# Editing a minibinder against ribosomal RNA small subunit methyltransferase H

The binder covered a patch of helices and loops on ribosomal RNA small subunit methyltransferase H, where arginine and lysine side chains lay among exposed nonpolar groups. Every structure and binding outcome below is a prediction, with no experimental measurement behind it.

Target sequence: MKEGPISSSSNFNHIPVMGKEIIRSLKELPSELTKKGLIIDATIGGGGHSAQILENFPGIKIIGLDQDPMAIKAASKKLIKFGTRIEIISTNFADFSHHEQAICVLADLGVSSHQLDEPSRGFSFRLNGPIDMRMNPKEGSSAAELIETLSEQNLADLIYELGEEKRSRRIARKIKNDLAENGPYSGTQDLSYAIAGCFPPKQRYGRIHPSTRTFQALRIAVNNELGSLESLLLKAPNWLLENGLFMVMSFHSLEDRRVKSSFKTDNRLKVLSKKPIRASPEEIELNPRSKSAKLRISAKKFLT

Starting binder sequence: MNKELLIKKLEELEKLIKKGASEEELLEFYRKATKELKEKGSEEQKEIFQDFFDQELEFGFFDLENIKNYLSQ

The two are predicted to dock like this:
């Protein structure tokens, strides 16, 4: 077994980020809604949030969505004890449609722990692996294919816009030159090393790894994460009953900015908090992955 | 700021990484170290430790000498 305590299996179950805050918000709904309500978990992942909800609300049923076969397998195992109260659908949430029925739509936009812990998926370079980054590995182009097929200019634009990386032109040039001279990178660590080399020596070390923003950009592009998010933000309010909650947890500024803007400008929604809810220092001390989380909650407008 | 406790925890983390500690062992150390930094150090030292731990956890990147150079600024 090459996987550590955090894996794509039930060995290391994803600890649901800000689970207490999600449960608290659901408990504030009228009890008649939570006695027999439907929740759409747009990002079922390993099933952590859904398990916690199903345990706390015996009358709730959940439709869970994920495009990642590993996530679906893990969630199916974790949630099997809940029987017919859970239905898991293999889909990108951007492609999902539902009628007005849900008391809550939940989206946790982070990369799941099983994606990070599996080197063959290429989401992290903690363990070297293929440069893949696909949330659904059966469809679309890998990150390796993306850096090979994009022009230097389009790759630079991608890194700048999706990673907010000011060294985007230098990084894109380095990548394209390496590919032309040496062929494909052998793995995520070699790519990370090449990116770090684009920084002056005194700037290669700091509180943010030099490759972080470029890897984020590639991941967002490979999975069309921002386009998928925009589709969800447009469609999910139609799935909610009056006073139903739309809860979105984001993990970087590009996500948060879109969620904030959508909640503020969408005439179907009432913003419940102007500031995002963040993980407590106590939670961050137990789970470092919760540090960047921002939870925003809105409600389907009460028609009066 | 008093950097002695922070540097000590980073040195202990390096030893664990070099021994090939499992992710569970690293997370256990993380929880103990953040508690000690909160209680005996400062909130800023705890946050700095958390940032460098996250670099190891997410990227497998930990270079103690360069971290010490960053902290000496």
């Amino acid at each position: 077994m090459k996987e550590g305590p955090i894996s794509s299996s039930s060995n290391f179950n994803h600890i649901p980020v800000m689970g207490k805050e999600i449960i608290r918000s659901l408990k504030e709904l009228p009890s008649e809604l939570t006695k027999k309500g439907l929740i759409i978990d747009a990002t079922i992942g390993g099933g952590g949030h859904s398990a916690q909800i199903l345990e706390n609300f015996p009358g709730i049923k959940i439709i869970g969505l994920d495009q990642d076969p590993m996530a679906i397998k893990a969630a199916s195992k974790k949630l099997i004890k809940f029987g017919t109260r859970i239905e898991i659908i293999s889909t990108n949430f951007a492609d999902f449609s539902h009628h007005e029925q849900a008391i809550c739509v939940l989206a946790d936009l982070g990369v799941s722990s099983h994606q990070l812990d599996e080197p063959s998926r290429g989401f992290s370079f903690r363990l070297n692996g293929p440069i893949d980054m696909r949330m659904n590995p059966k469809e679309g182009s890998s990150a390796a294919e993306l850096i090979e097929t994009l022009s230097e200019q389009n790759l630079a634009d991608l890194i700048y816009e999706l990673g907010e990386e000011k060294r985007s032109r230098r990084i894109a040039r380095k990548i394209k030159n390496d590919l032309a001279e040496n062929g494909p990178y052998s793995g995520t660590q070699d790519l990370s090393y090449a990116i770090a080399g684009c920084f002056p020596p005194k700037q290669r070390y700091g509180r943010i790894h030099p490759s972080t923003r470029t890897f984020q950009a590639l991941r967002i592009a490979v999975n069309n994460e921002l386009g998928s998010l925009e589709s969800l933000l447009l469609k999910a309010p139609n799935w909610l009953l009056e006073n139903g909650l739309f809860m979105v947890m984001s993990f970087h500024s590009l996500e948060d900015r879109r969620v904030k803007s959508s909640f503020k400008t969408d005439n179907r929604l009432k913003v419940l908090s102007k500031k995002p809810i963040r993980a407590s220092p106590e939670e961050i001390e137990l789970n470092p992955r919760s540090k960047s989380a921002k939870l925003r909650i809105s409600a389907k407008k009460f028609l009066t | 700021m008093n950097k002695e406790l922070l540097i000590k925890k980073l040195e202990e983390l390096e030893k664990l990484i070099k021994k090939g500690a499992s992710e569970e062992e690293l997370l256990e150390f993380y929880r103990k170290a953040t508690k000690e930094l909160k209680e005996k150090g400062s909130e800023e030292q705890k946050e700095i430790f958390q940032d460098f731990f996250d670099q190891e956890l997410e990227f497998g990147f930990f270079d103690l000498e360069n971290i010490k150079n960053y902290l000496s600024q």

At the start, binder helix 2 lay along the target stretch from I284 to R289. Helix 3 spanned that stretch and the target's Y205 to H209 loop, which helix 4 also met. The starting binder served as the first running best.

## Design 1: Y70K

Y70K, in helix 4, underperformed the running best in silico and was dropped. The tyrosine had rested against target G206 and R207, whereas the lysine variant could not be placed reliably. Losing a broad ring and adding a positive charge beside an arginine may both have hurt.

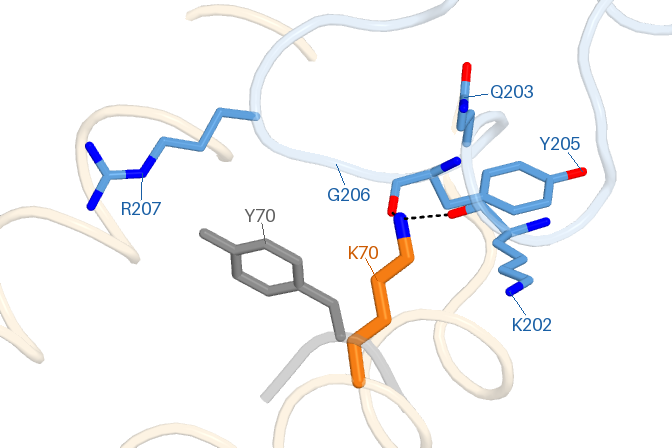
Y70K beside target K202, Y205, G206 and R207, with the old side chain gray, the new one orange and target residues blue. Here and below, any dashes link polar atoms that lie close in one sampled model; the text counts only contacts that most of the models share.

## Design 2: F52D

F52D, in helix 3, gave a poorer predicted binder and was discarded. The phenylalanine had also covered target G206 and R207, and no dependable complex emerged with aspartate. Although an acid can pair with arginine, this loop seemed to need the ring's flat surface more.

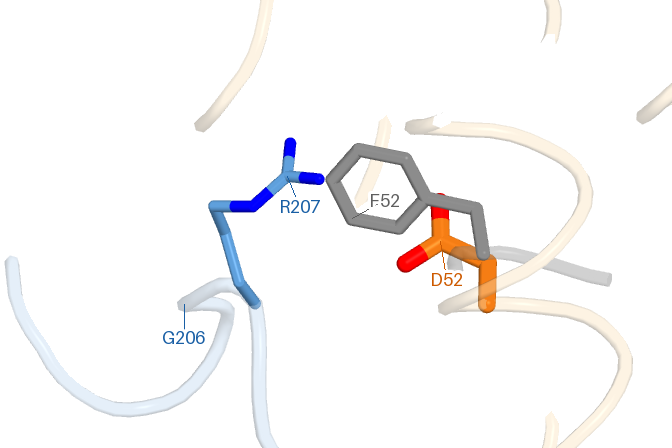
F52D with target G206 and R207.

## Design 3: Q50F

Q50F was about level with the running best by the score and was not kept. In helix 3, the glutamine had only grazed target I284, E285 and K291. Phenylalanine settled against I284, P288 and K291, but binder Y30 lost its packing against I284, so one nonpolar contact may simply have replaced another.

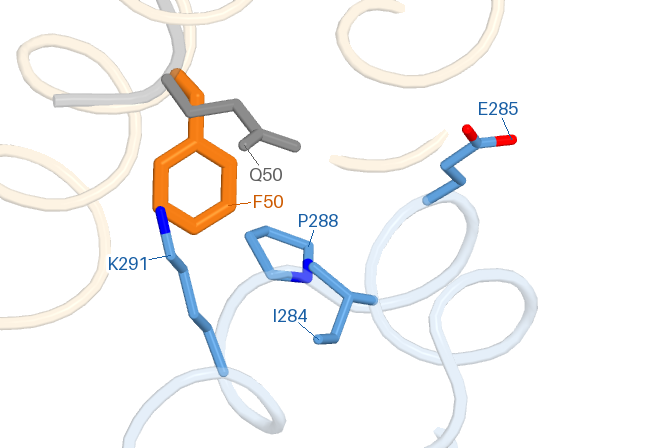
Q50F among target I284, E285, P288 and K291.

## Design 4: L57M+F59E

L57M+F59E was less likely to bind, by the model, and was set aside. In helix 3, L57 had touched target P288 and R289, and F59 had touched target T212. The edited binder had no trustworthy placement, leaving it unclear whether the flexible methionine, the new charge or both were responsible.

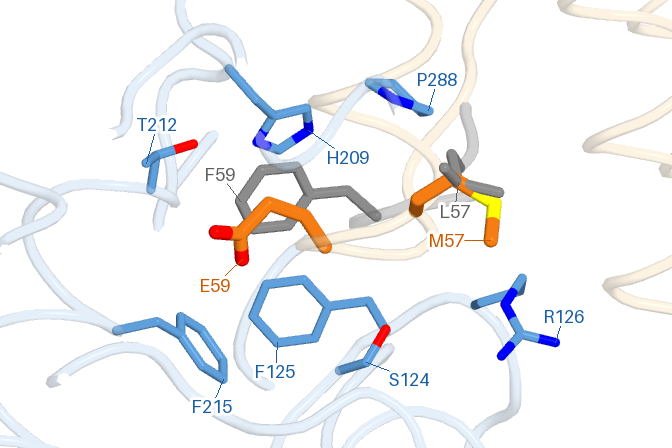
L57M+F59E near target F125, H209, T212, F215 and P288.

## Design 5: Q55M+F59Y

Q55M+F59Y left predicted binding about unchanged, and neither helix 3 edit was retained. Methionine stayed against target I208 and H209 but could not reproduce the glutamine's hydrogen bond to the R207 backbone. Tyrosine met target T212 as phenylalanine had. The preserved packing may explain why the pair was tolerated.

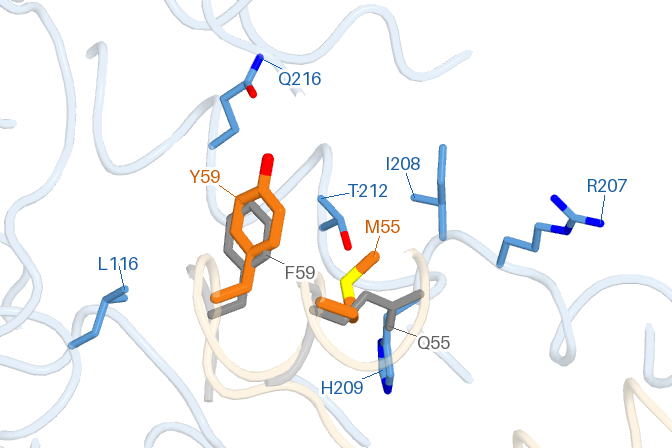
Q55M+F59Y with target R207, I208, H209 and T212, the old binder overlaid on the new pose.

## Design 6: N66L

N66L, in helix 4, roughly tied the running best in silico and was not adopted. Leucine kept the asparagine's contact with target Y205 and reached R204, while binder F59 gained a backbone hydrogen bond with target F125. The contacts did not explain why these additions brought no benefit.

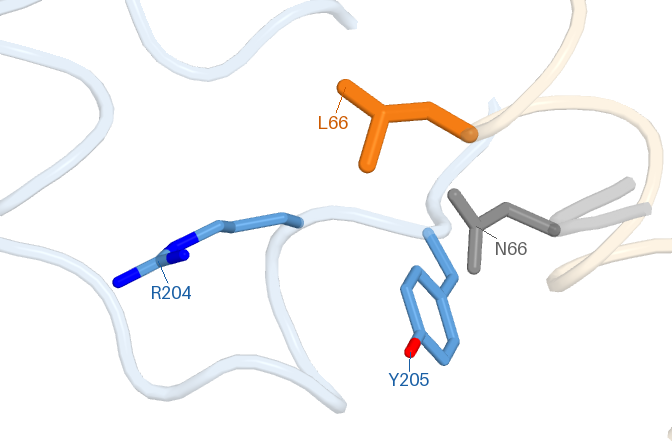
N66L beside target R204 and Y205.

## Design 7: F53M

F53M produced a large predicted gain and became the running best. Both side chains met target P288 from helix 3, and the differences appeared elsewhere. Binder I17 reached target L127, binder E24 hydrogen-bonded to target N13, and binder L27 shifted from target P288 to N287. Binder F52 and F59 lost target G206 and T212, respectively. Flexible methionine may have let the helices settle in a way the rigid ring had prevented.

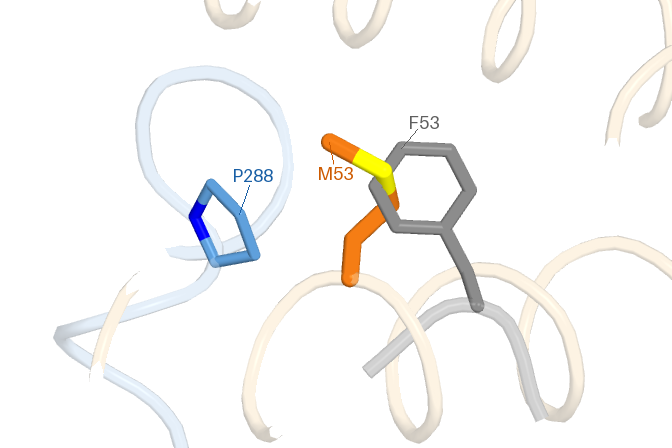
F53M against target P288.

## Design 8: E44W+Q73K

E44W+Q73K was inferior by the score to the F53M binder and was dropped. In helix 3, E44 had only brushed target R207, and tryptophan found no lasting partner. At the binder's C terminus, lysine preserved the glutamine's hydrogen bond to the target Y205 backbone. The cost may have arisen elsewhere, since contacts with target L127 and F251 disappeared, but neither edit was tested alone.

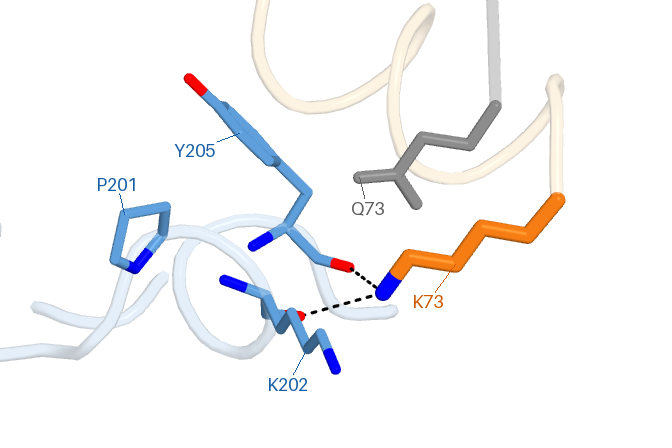
Q73K near target P201, K202 and Y205.

## Design 9: D54S+D63N

D54S+D63N brought a predicted loss and was not carried forward. In helix 3, serine gave up the aspartate's contact with target K291 but hydrogen-bonded to the P288 backbone. In the following loop, D63 had hydrogen-bonded to target H209, whereas asparagine held no stable contact. That lost bond, or the removal of negative charge facing a basic surface, could account for the result.

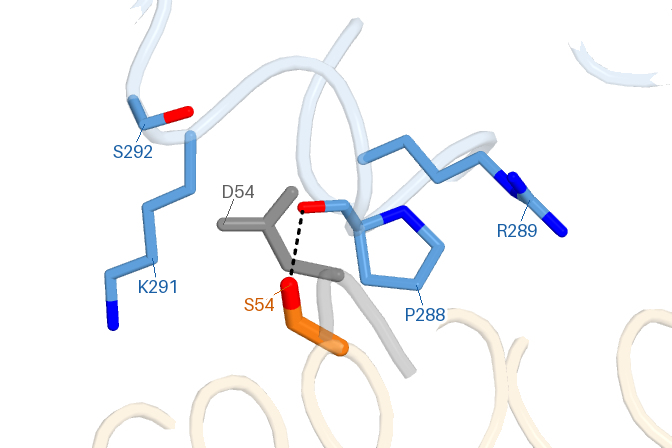
D54S with target P288, R289, K291 and S292.

## Design 10: L27T+N66W

L27T+N66W underperformed in silico, so the running best stood. Tryptophan kept the asparagine's hydrogen bond to the target R204 backbone and spread across Y205 to P210. In helix 2, the smaller, more polar threonine lost the leucine's contact with target N287, and binder I17 left target L127. Wider coverage of one loop apparently did not compensate for losses elsewhere.

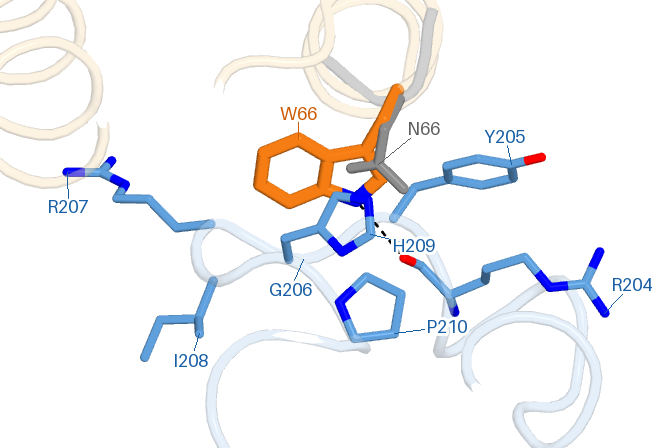
N66W along target R204 to P210.

## Design 11: R31A+L57K

R31A+L57K made a far poorer predicted binder and was rejected. In helix 2, R31 had lain against target L286, which alanine scarcely reached. Lysine kept the leucine's contact with target P288 but lost R289, and the salt bridge from binder E23 to R289 vanished. Repulsion between lysine and that arginine was plausible, although the alanine may have shared the blame.

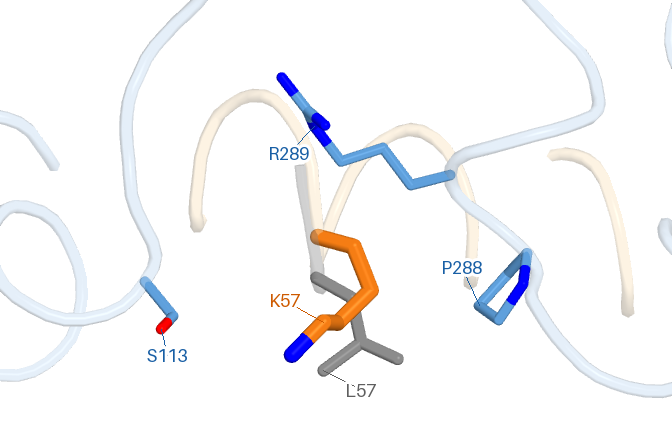
L57K near target S113, P288 and R289.

## Design 12: E58N

E58N outperformed the running best in silico and was carried forward with F53M. In helix 3, glutamate had rested against target F251. Asparagine kept that contact and hydrogen-bonded to the backbone and side chain of target R289, as well as to S292. Its shorter amide, able to donate and accept hydrogen bonds, probably fitted this site better than a carboxylate, despite the nearby positive charge.

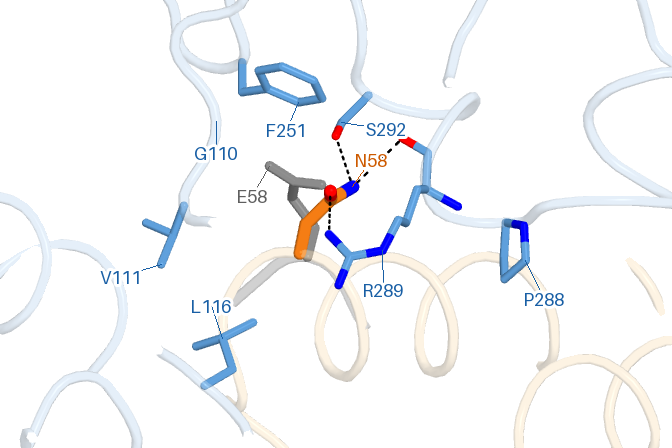
E58N among target V111, F251, R289 and S292.

## Design 13: N69M

With N69M, the design was about as likely to bind, by the model, and the edit was not kept. Asparagine and methionine both leaned on target Y205 from helix 4, suggesting that extra nonpolar character added little there.

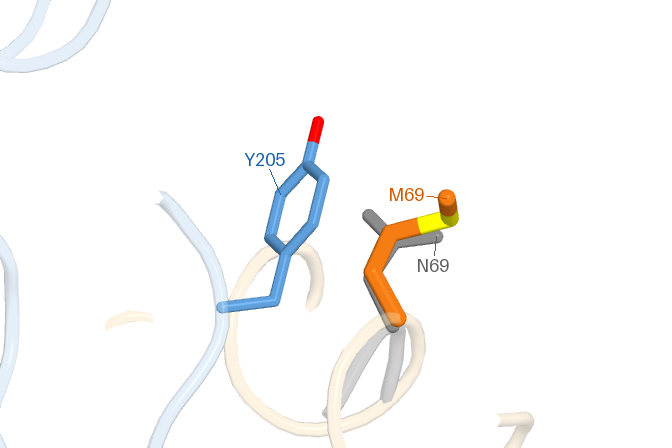
N69M beside target Y205.

## Design 14: T34V+L57F

T34V+L57F was superior by the score and became the running best. In helix 2, valine met target E285, where threonine had made no persistent contact. Phenylalanine retained the leucine's contacts with target P288 and R289 and added a backbone hydrogen bond to R289. Binder D51 and Q55 also gained contacts with target R207 and H209, respectively. An aromatic face suits proline and arginine, but the contributions of the edits were not separated.

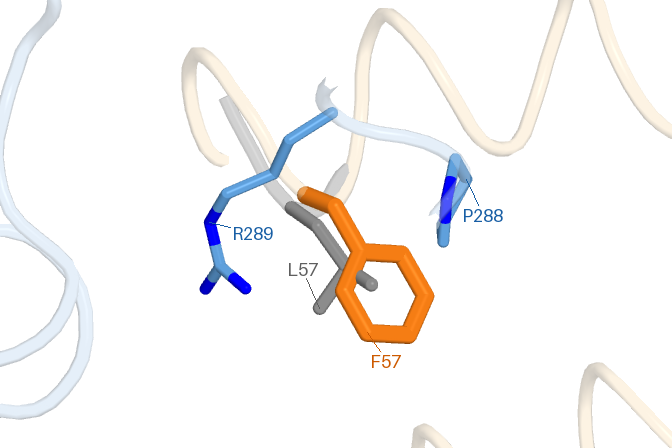
L57F against target P288 and R289.

## Design 15: D54S+E56D

D54S+E56D, both in helix 3, yielded no clear predicted gain or loss and was left out. Serine exchanged a hydrogen bond to target S292 for one to the P288 backbone and stayed against K291. Aspartate preserved the glutamate's salt bridge with target R126. Tolerance of D54S here hinted that D63N had been the costlier edit in design 9, though the surrounding binder differed.

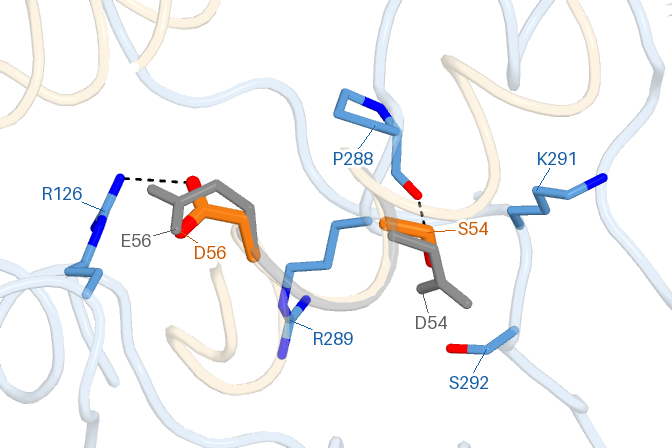
D54S+E56D with target R126, P288, K291 and S292.

## Design 16: F59Y

F59Y performed about like the running best in silico and was not adopted. By now F59 only skimmed target residues including V111, L116 and F251. Tyrosine added a hydrogen bond to the F251 backbone, which may only have repaid the cost of removing water from its hydroxyl.

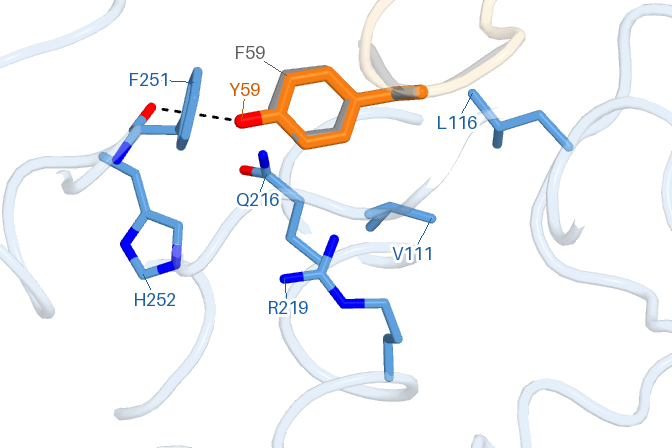
F59Y among target V111, L116, R219 and F251.

## Design 17: E56D

E56D alone was a comparable predicted binder, leaving the running best in place. The shorter acid lost the glutamate's packing against target R126 but kept the salt bridge, suggesting that side-chain length mattered little while the charges could pair.

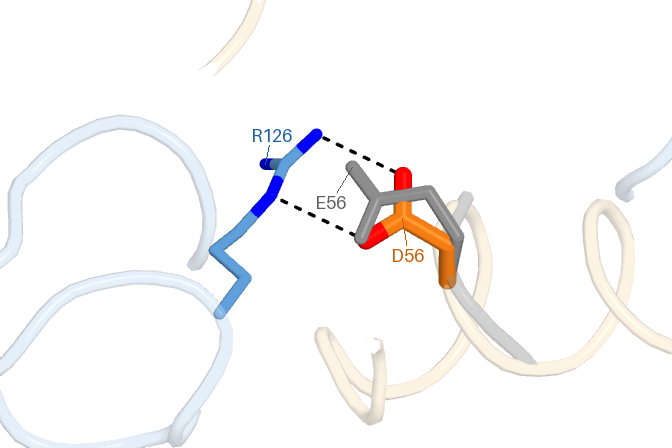
E56D beside target R126.

## The overall best design

Design 14 was the overall best. It carried T34V+F53M+L57F+E58N and was a far better predicted binder than the start, with a confidently modelled interface.

Final binder sequence: MNKELLIKKLEELEKLIKKGASEEELLEFYRKAVKELKEKGSEEQKEIFQDFMDQEFNFGFFDLENIKNYLSQ

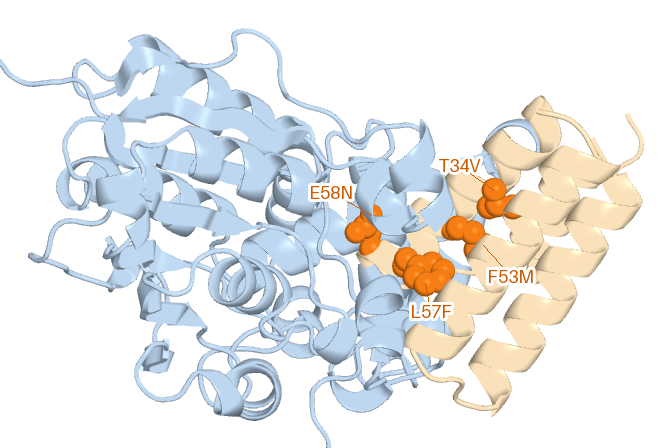
The whole final complex, with the target pale blue, the binder pale orange and side chains that differ from the start as orange spheres.

## What this target wants from a binder

The predictions favored a nonpolar cluster around target P288, formed by binder L27, Y30, M53 and F57. Flexible methionine at 53 gave the largest predicted gain, while an aromatic ring at 57 and valine at 34 helped as a pair. Beside them, position 58 did better with a short neutral amide that hydrogen-bonded to target R289 and S292.

At the target loop around R207, the predictions favored keeping aromatic binder F52 and Y70. Complementary charges surrounded these patches: binder E23 paired with target R289, binder D51 with target R207 and K291, either acid at binder 56 with target R126, and binder K38 and K46 with target E285. Most of these pairs were never tested by an edit.

The predictions argued against aspartate at binder 52 and lysine at 70. Less certainly, because the edits came in pairs, they disfavored lysine at 57, glutamate at 59, shortening L27 or R31, and neutralizing D63. Extra contact alone, as at binder positions 50, 59 and 66, was not enough to improve predicted binding.